Editing a minibinder against a UspA domain protein

The target is a UspA domain-containing protein from Oxalobacteraceae.

Target sequence: MYRRILVPTDGSPLSEAAVAAAIDFAQGPAGSEIVALSVAVPAPAFQSLEGAMPYDPGLQVDVLLEHAQHYVDAIAARCKNAGVRCTPITCSALDPAEAIVDTVREQQCDLIVMGSHGRRGLSRLLAGSVTQAVLASAPVPVMVLRPAAQGAR

Starting binder sequence: SKFKKIVEIAEEFIEALRKEGGEKRKVILIIEDPESGDEYELSMPVPTSPSAIRDAGLDLAEKYPNLNFKVHFYDKDGEEVDADDDDDQ

This is the structural model for those sequences.
Amino acid sequence: MYRRILVPTDGSPLSEAAVAAAIDFAQGPAGSEIVALSVAVPAPAFQSLEGAMPYDPGLQVDVLLEHAQHYVDAIAARCKNAGVRCTPITCSALDPAEAIVDTVREQQCDLIVMGSHGRRGLSRLLAGSVTQAVLASAPVPVMVLRPAAQGAR
Amino acid sequence: SKFKKIVEIAEEFIEALRKEGGEKRKVILIIEDPESGDEYELSMPVPTSPSAIRDAGLDLAEKYPNLNFKVHFYDKDGEEVDADDDDDQ
Repeated sequence: MYRRILVPTDGSPLSEAAVAAAIDFAQGPAGSEIVALSVAVPAPAFQSLEGAMPYDPGLQVDVLLEHAQHYVDAIAARCKNAGVRCTPITCSALDPAEAIVDTVREQQCDLIVMGSHGRRGLSRLLAGSVTQAVLASAPVPVMVLRPAAQGAR
Repeated sequence: SKFKKIVEIAEEFIEALRKEGGEKRKVILIIEDPESGDEYELSMPVPTSPSAIRDAGLDLAEKYPNLNFKVHFYDKDGEEVDADDDDDQ
């Protein structure tokens, strides 16, 4: 029986499938809790040859954290409507898989639920590499949902 | 719900692996629903043995004939071993 389920989200349709599945599971009589995590991943600052203005890293992180907060708040609202306890969490990190594993330990989660592209779908997205890193390093079971029907277009 | 059933199957698998104990291993269970093509990949660190992994995988396939199961684990050298490929003994 899982009591605290970590559900990472980046707002994508694949993470949304994992969120929906986790909420549906948590509605059972035993009543699992959900920890919704969104990781703000800063891009490195850069300058172009055309003299792009220096970027304030603090402002970048604040904007990314605001987006991450929006994602986890939406999950918390869905959990509330479903009668499921939810702890929304955001953080910034250069390594999202490490942040996921750290959050599992800090929040004492006993399961991670993630969505990922199917093996037949083309996936060169960063989210695929995050999933593999979590699968390799997590100290608790990881369940990855890989839907077959991604839609032709 | 379908996902709730998959989680129940995963818990049954994990419990079967823990019964014998053993060296802590990364075990991978892949569950495929051939009707929809959906796939669920479970990865877990568990103290277990290669024989317990094979037996648990066979028991799942017998109990749930409408689903496809593949089981892998990593050996001491970090190499993946296909636990359901036992016809090569």

All structures and binding effects here are computed rather than measured, and may be mistaken.

What happens when the starting binder, our baseline, takes the edits K26E, I30F and D38N?

Prediction: The mutant comes out behind. In the binder's first strand, K26 hydrogen-bonds to the backbone of target L135 and A136, which glutamate hardly reaches. F30 gains packing on target R119, but binder E41 loses its salt bridge to that arginine. In the second strand, N38 keeps the bond to target A148, so the lost polar contacts are likelier causes.

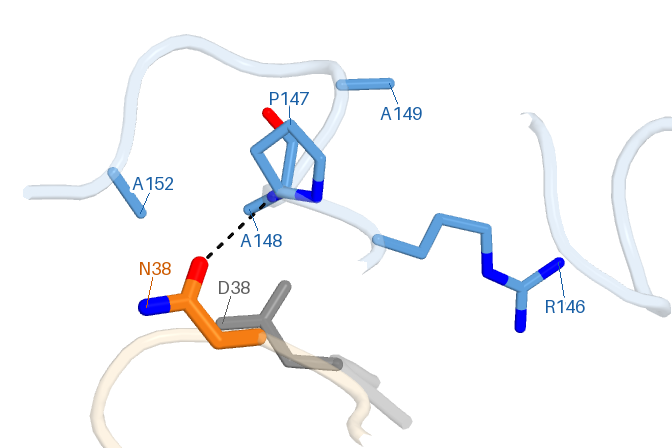
D38N near target R146, P147 and A148, with the old side chain gray, the new one orange and target residues blue. Here and below, any dashes link polar atoms that lie close in one sampled model; the text follows the consensus of the predictions, so the two can differ.

How does a mutant with F3M, L42V and S43Y fare?

Prediction: It is expected to be a weaker binder. F3, in the first helix, packs against target A21, F25, V113, M143 and L145; methionine misses L145. In the second strand, V42 still meets target M143, while Y43 adds a hydrogen bond to target R124 and packing on L135 and V144. These gains may not repay the missing ring and the loss of binder E41's salt bridge to target R119.

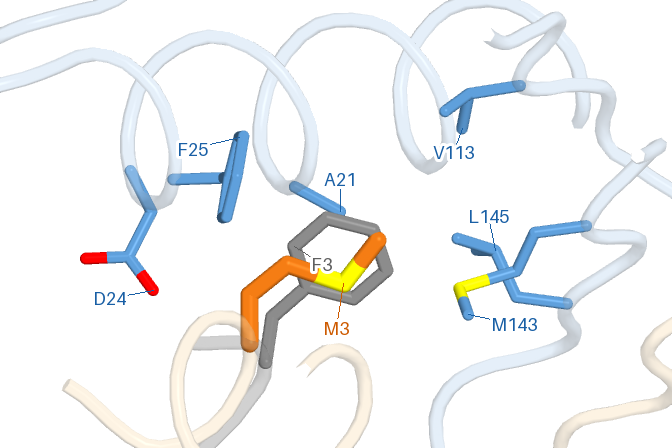
F3M among target A21, F25, V113, M143 and L145.

What about S1R, I14Y and L42E?

Prediction: Computed binding falls sharply, and the model cannot place the binder reliably. In the baseline, terminal S1 hydrogen-bonds to target D24, helical I14 rests on target P141, and L42 lies against target M143. Putting a charge against that methionine could be costly, though the three edits cannot be separated.

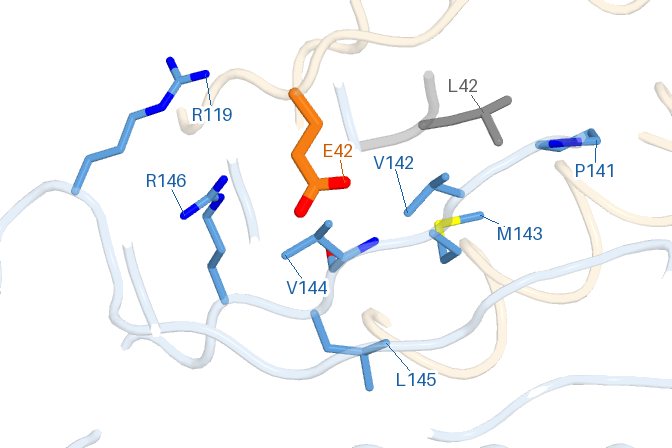
L42E, laid onto the baseline's pose, near target P141 to R146.

What do I6A and V7I do in the first helix?

Prediction: This mutant underperforms in silico. I7 meets target Y2 and F25 just as valine does, but alanine at position 6 nearly loses isoleucine's contact with target M143. The shorter side chain probably leaves that hydrophobic surface less covered.

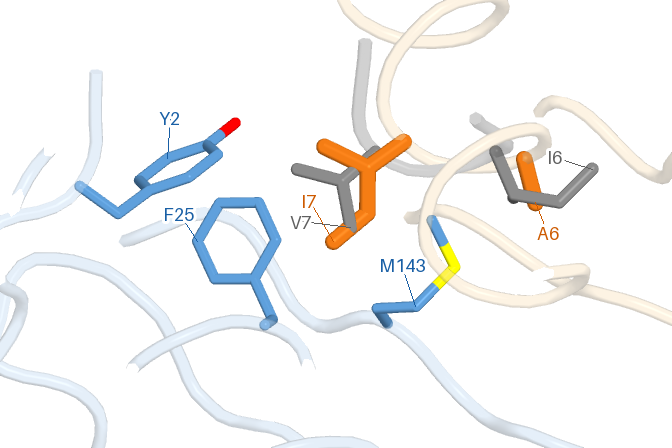
V7I and I6A beside target Y2, F25 and M143.

How do K4R, E32K and S36P compare with the baseline?

Prediction: Computed binding is about level. Helical R4 keeps lysine's packing on target F25 and adds a hydrogen bond to its backbone. Strand position 32 loses a marginal contact with target R120, and loop position 36 only grazes target A148 either way. The extra bond brings no evident net benefit.

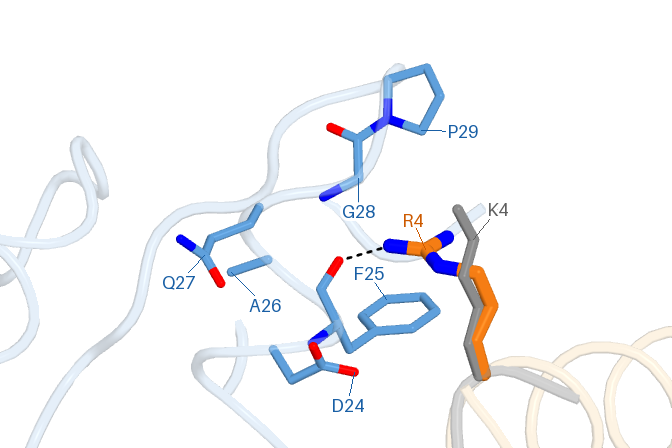
K4R beside target D24 to P29, including F25.

What if K4R comes with E23V and S43G?

Prediction: The mutant comes out ahead and becomes the baseline. R4 again bonds to target F25. Position 23, in the first strand, has no lasting target contact before or after. G43 keeps serine's backbone pairing with target V142, which needs no side chain, and binder K26 now packs on target A136. Since K4R also appears in a level mutant, E23V or S43G may matter more, but the contacts do not settle it.

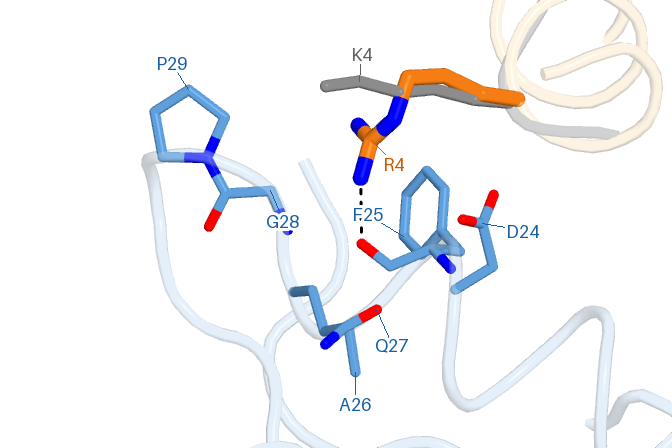
K4R near target D24, F25 and Q27.

What follows from S1L and K26L?

Prediction: The model finds binding about as likely as before. Leucine at the binder's terminus gives up the hydrogen bond to target D24, and L26 only brushes target A136, where lysine packs. Neither contact seems essential in this setting.

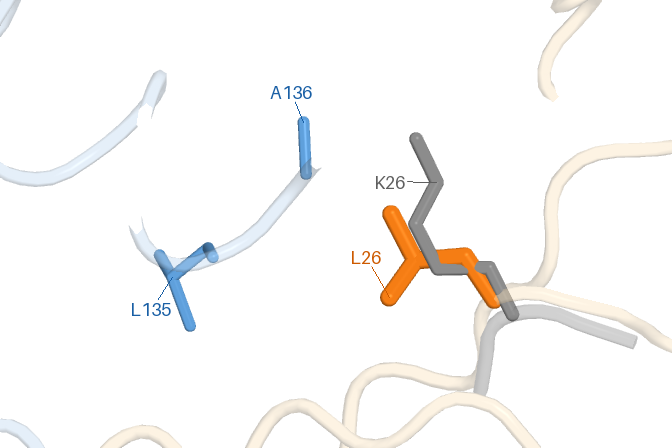
K26L beside target L135 and A136.

How do E39D and M44Y play out in the second strand?

Prediction: Computed binding goes down. D39 retains the backbone pairing with target R146, and Y44 rests on target P141 as methionine does. However, binder I6 loses target M143 and I14 loses P141, although V7 picks up M143. The bulky tyrosine may be nudging the helix out of place.

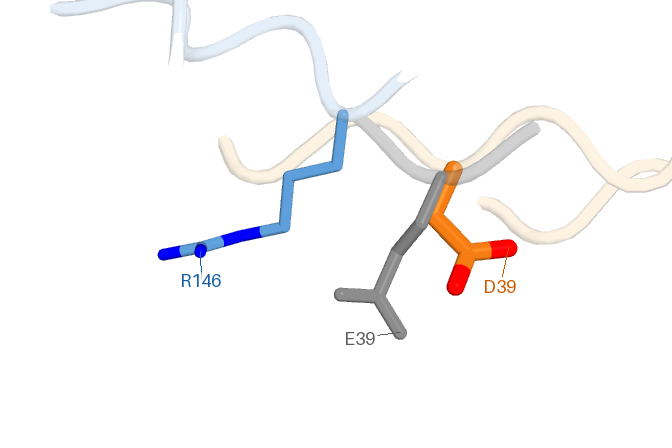
E39D beside target R146.

What is the effect of F3Y and V7L?

Prediction: The mutant is less likely to bind, by the model. Y3 keeps target A21 and L145 and meets D24, but loses F25, V113 and M143. Its hydroxyl may suit this nonpolar pocket poorly. One helical turn along, L7 adds target L111 and M143, while binder I6 loses M143.

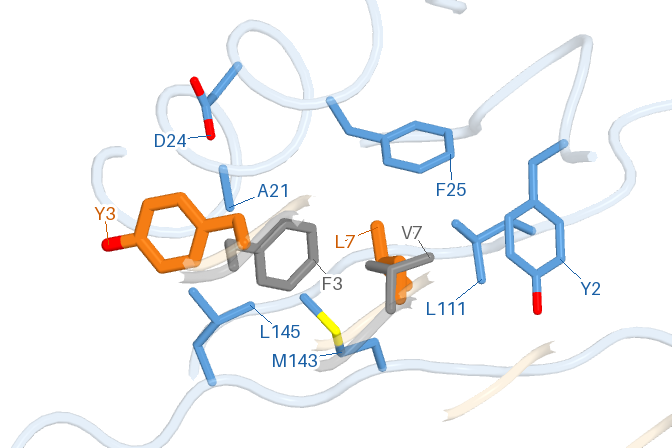
F3Y and V7L among target Y2, A21, D24, F25, L111, M143 and L145.

Where do R4V and A10L, both in the first helix, leave the design?

Prediction: They outperform the baseline in silico and are carried forward. V4 still packs on target F25, without arginine's hydrogen bond. Where A10 scarcely reaches target M143, leucine packs on both M143 and Y2, plausibly filling a hydrophobic gap. Binder V7 also gains M143, and binder P45 gains target V140.

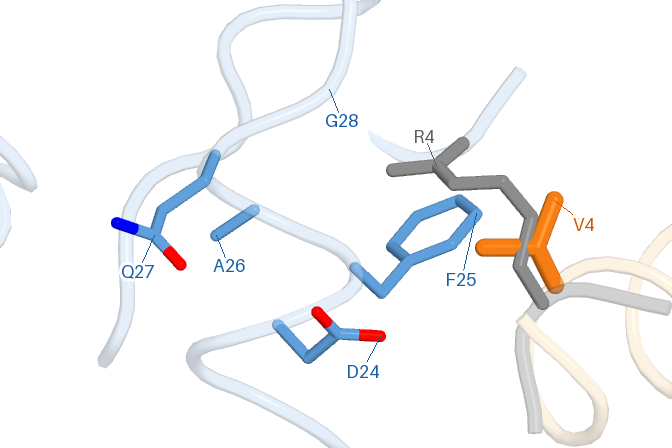
R4V beside target D24 to G28, including F25.

How does the combination F3L, V7M and L42P do?

Prediction: It is expected to be a much weaker binder. Of the five target residues around F3, leucine retains only A21 and M143. M7 adds target L111, but binder L10 loses target Y2. P42 still touches target M143, yet proline lacks a backbone NH and fits strands poorly, so it may strain the pairing with the target.

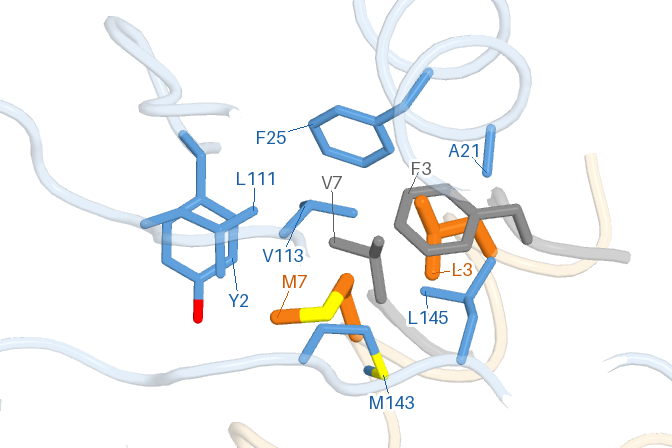
F3L and V7M among target Y2, A21, F25, L111, V113, M143 and L145.

What do F3Q and K26I bring?

Prediction: The mutant falls far behind, with no dependable bound arrangement. Glutamine puts a polar amide in place of the ring that fills the target's hydrophobic pocket. Isoleucine cannot make K26's side-chain hydrogen bonds, now to the backbone of target L135 and A138. Because an earlier mutant tolerates K26L, F3Q is the likelier cause.

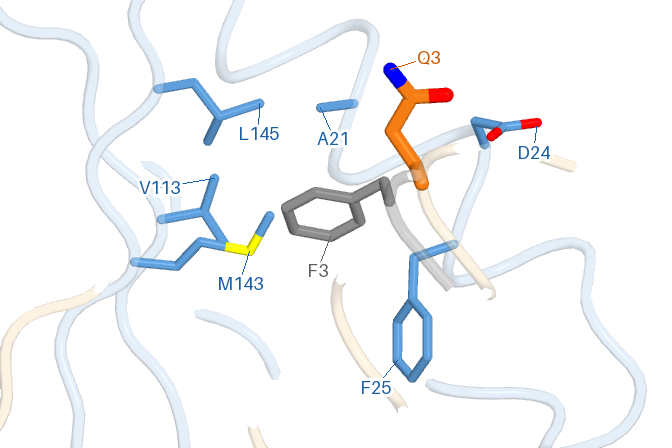
F3Q with target A21, D24, F25, V113, M143 and L145.

What happens with S36F, G37W and D38Q, where a loop enters the second strand?

Prediction: Computed binding drops steeply. S36 and G37 only skim target A148; F36 finds no steady partner, while W37 packs on target G151. Q38 loses aspartate's hydrogen bond to the A148 backbone, and binder E41 loses target L135. Replacing a flexible glycine with a large ring may also distort this turn.

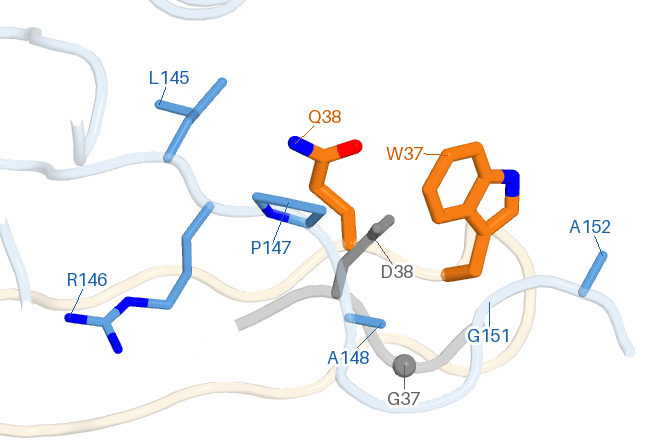
D38Q and G37W near target R146, A148 and G151.

How does the baseline respond to V4R and K70R?

Prediction: Computed binding holds roughly steady. R4 packs on target F25 as valine does and bonds to the backbone of target D24 and F25. R70, in the third strand, brings a like charge near target R119, where lysine makes no steady contact. Unless these effects cancel, the result suggests that A10L supplies most of the earlier gain.

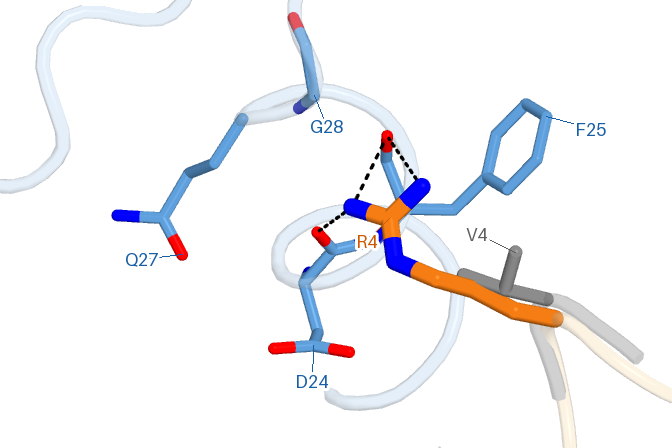
V4R near target D24, F25, Q27 and G28.

What if F3Y is paired with M44V?

Prediction: This mutant comes out behind. Y3 again loses target F25, V113 and M143, strengthening the case against a hydroxyl here. The shorter V44 loses methionine's contact with target P141, and binder L10 shifts from target M143 to P141. Either edit could contribute.

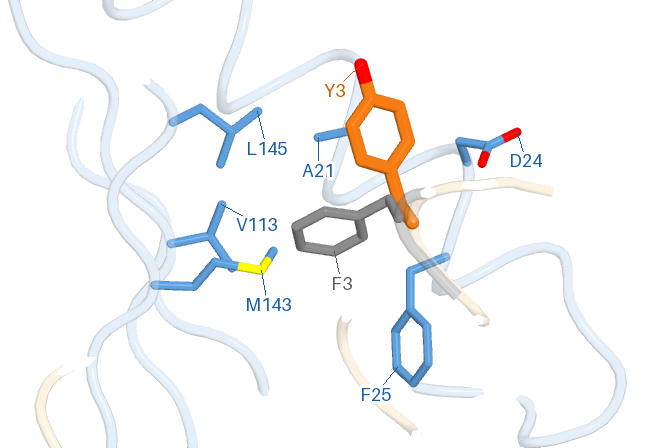
F3Y among target A21, D24, F25, V113, M143 and L145.

What comes of S1R, E41F and G43D?

Prediction: By the model, binding is far less likely. R1 loses serine's hydrogen bond to target D24. Both strand positions keep their backbone pairing, but F41 trades glutamate's salt bridge with target R146 for packing, and D43 places a charge against nonpolar target L135. Binder P45 also loses target P139 and V140. The poorer charge matching plausibly explains the drop.

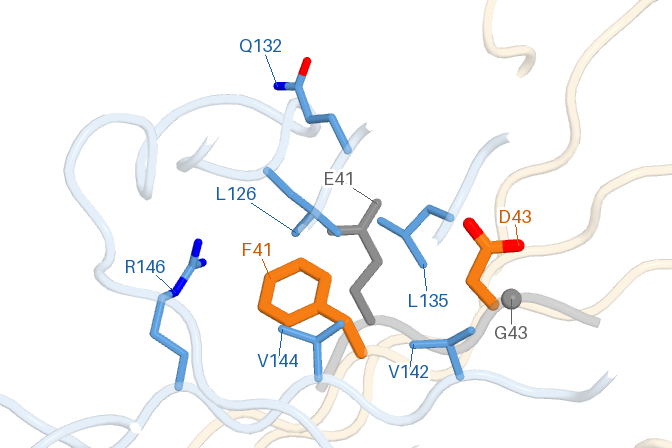
E41F and G43D near target L135, V142, V144 and R146.

What about I14G, G37S and E41Y?

Prediction: The mutant underperforms badly in silico. G14 loses isoleucine's contact with target P141, and glycine tends to destabilize helices. S37, like glycine, only grazes target A148. Y41 bonds to the backbone of target G121 and packs on G121, L122, L125 and R146, but forfeits the R146 salt bridge. The added contacts apparently cannot offset these losses.

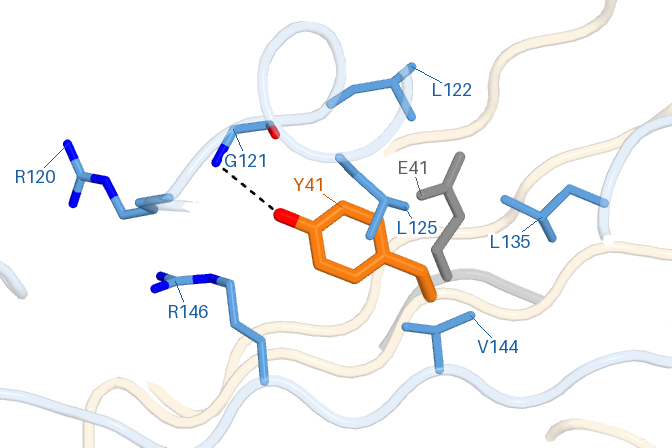
E41Y among target G121, L122, L125, V144 and R146.

The best design carries K4V, A10L, E23V and S43G relative to the start. It comes out far ahead of the start in the prediction, with a confidently modelled interface.

Final binder sequence: SKFVKIVEILEEFIEALRKEGGVKRKVILIIEDPESGDEYELGMPVPTSPSAIRDAGLDLAEKYPNLNFKVHFYDKDGEEVDADDDDDQ

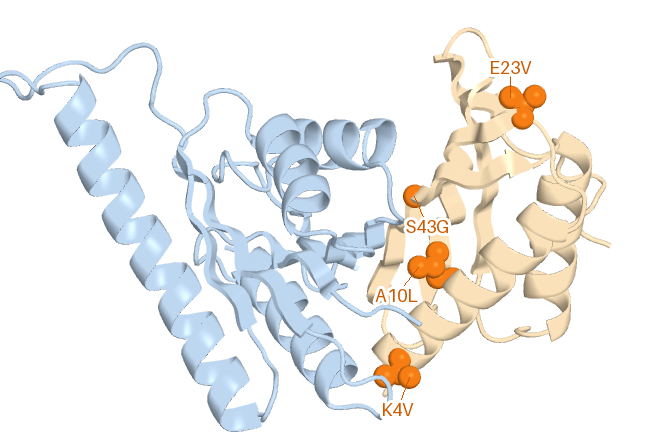
The final complex, with the target pale blue, the binder pale orange and side chains that differ from the start as orange spheres.

For this target, the predictions favor a hydrophobic helix face beside a strand that pairs with the target's own. On the binder's helix, keep phenylalanine at position 3 for the pocket of target A21, F25, V113, M143 and L145; every mutant replacing it falls behind. Nonpolar I6, V7, L10 and I14 together cover target Y2, F25, M143 and P141. Position 4 accepts valine or arginine, and enlarging position 7 shows no benefit.

On the binder's strand, the predictions favor keeping the backbone bonds from positions 39, 41 and 43 to target R146, V144 and V142. Glutamate at 41 suits target R146, D38 reaches the backbone of target A148, and Y40, L42 and M44 pack on target L145, M143 and P141. Glycine serves well at 43.

The modelled results argue against shrinking positions 6 or 14, adding charge at 42 or 43, putting proline at 42, or placing aromatic rings at 36, 37 or 41. These warnings come from mutants with several edits, so each is an inference. Extra contacts often fail to raise computed binding when they come at the expense of the hydrophobic packing or salt bridges already in place.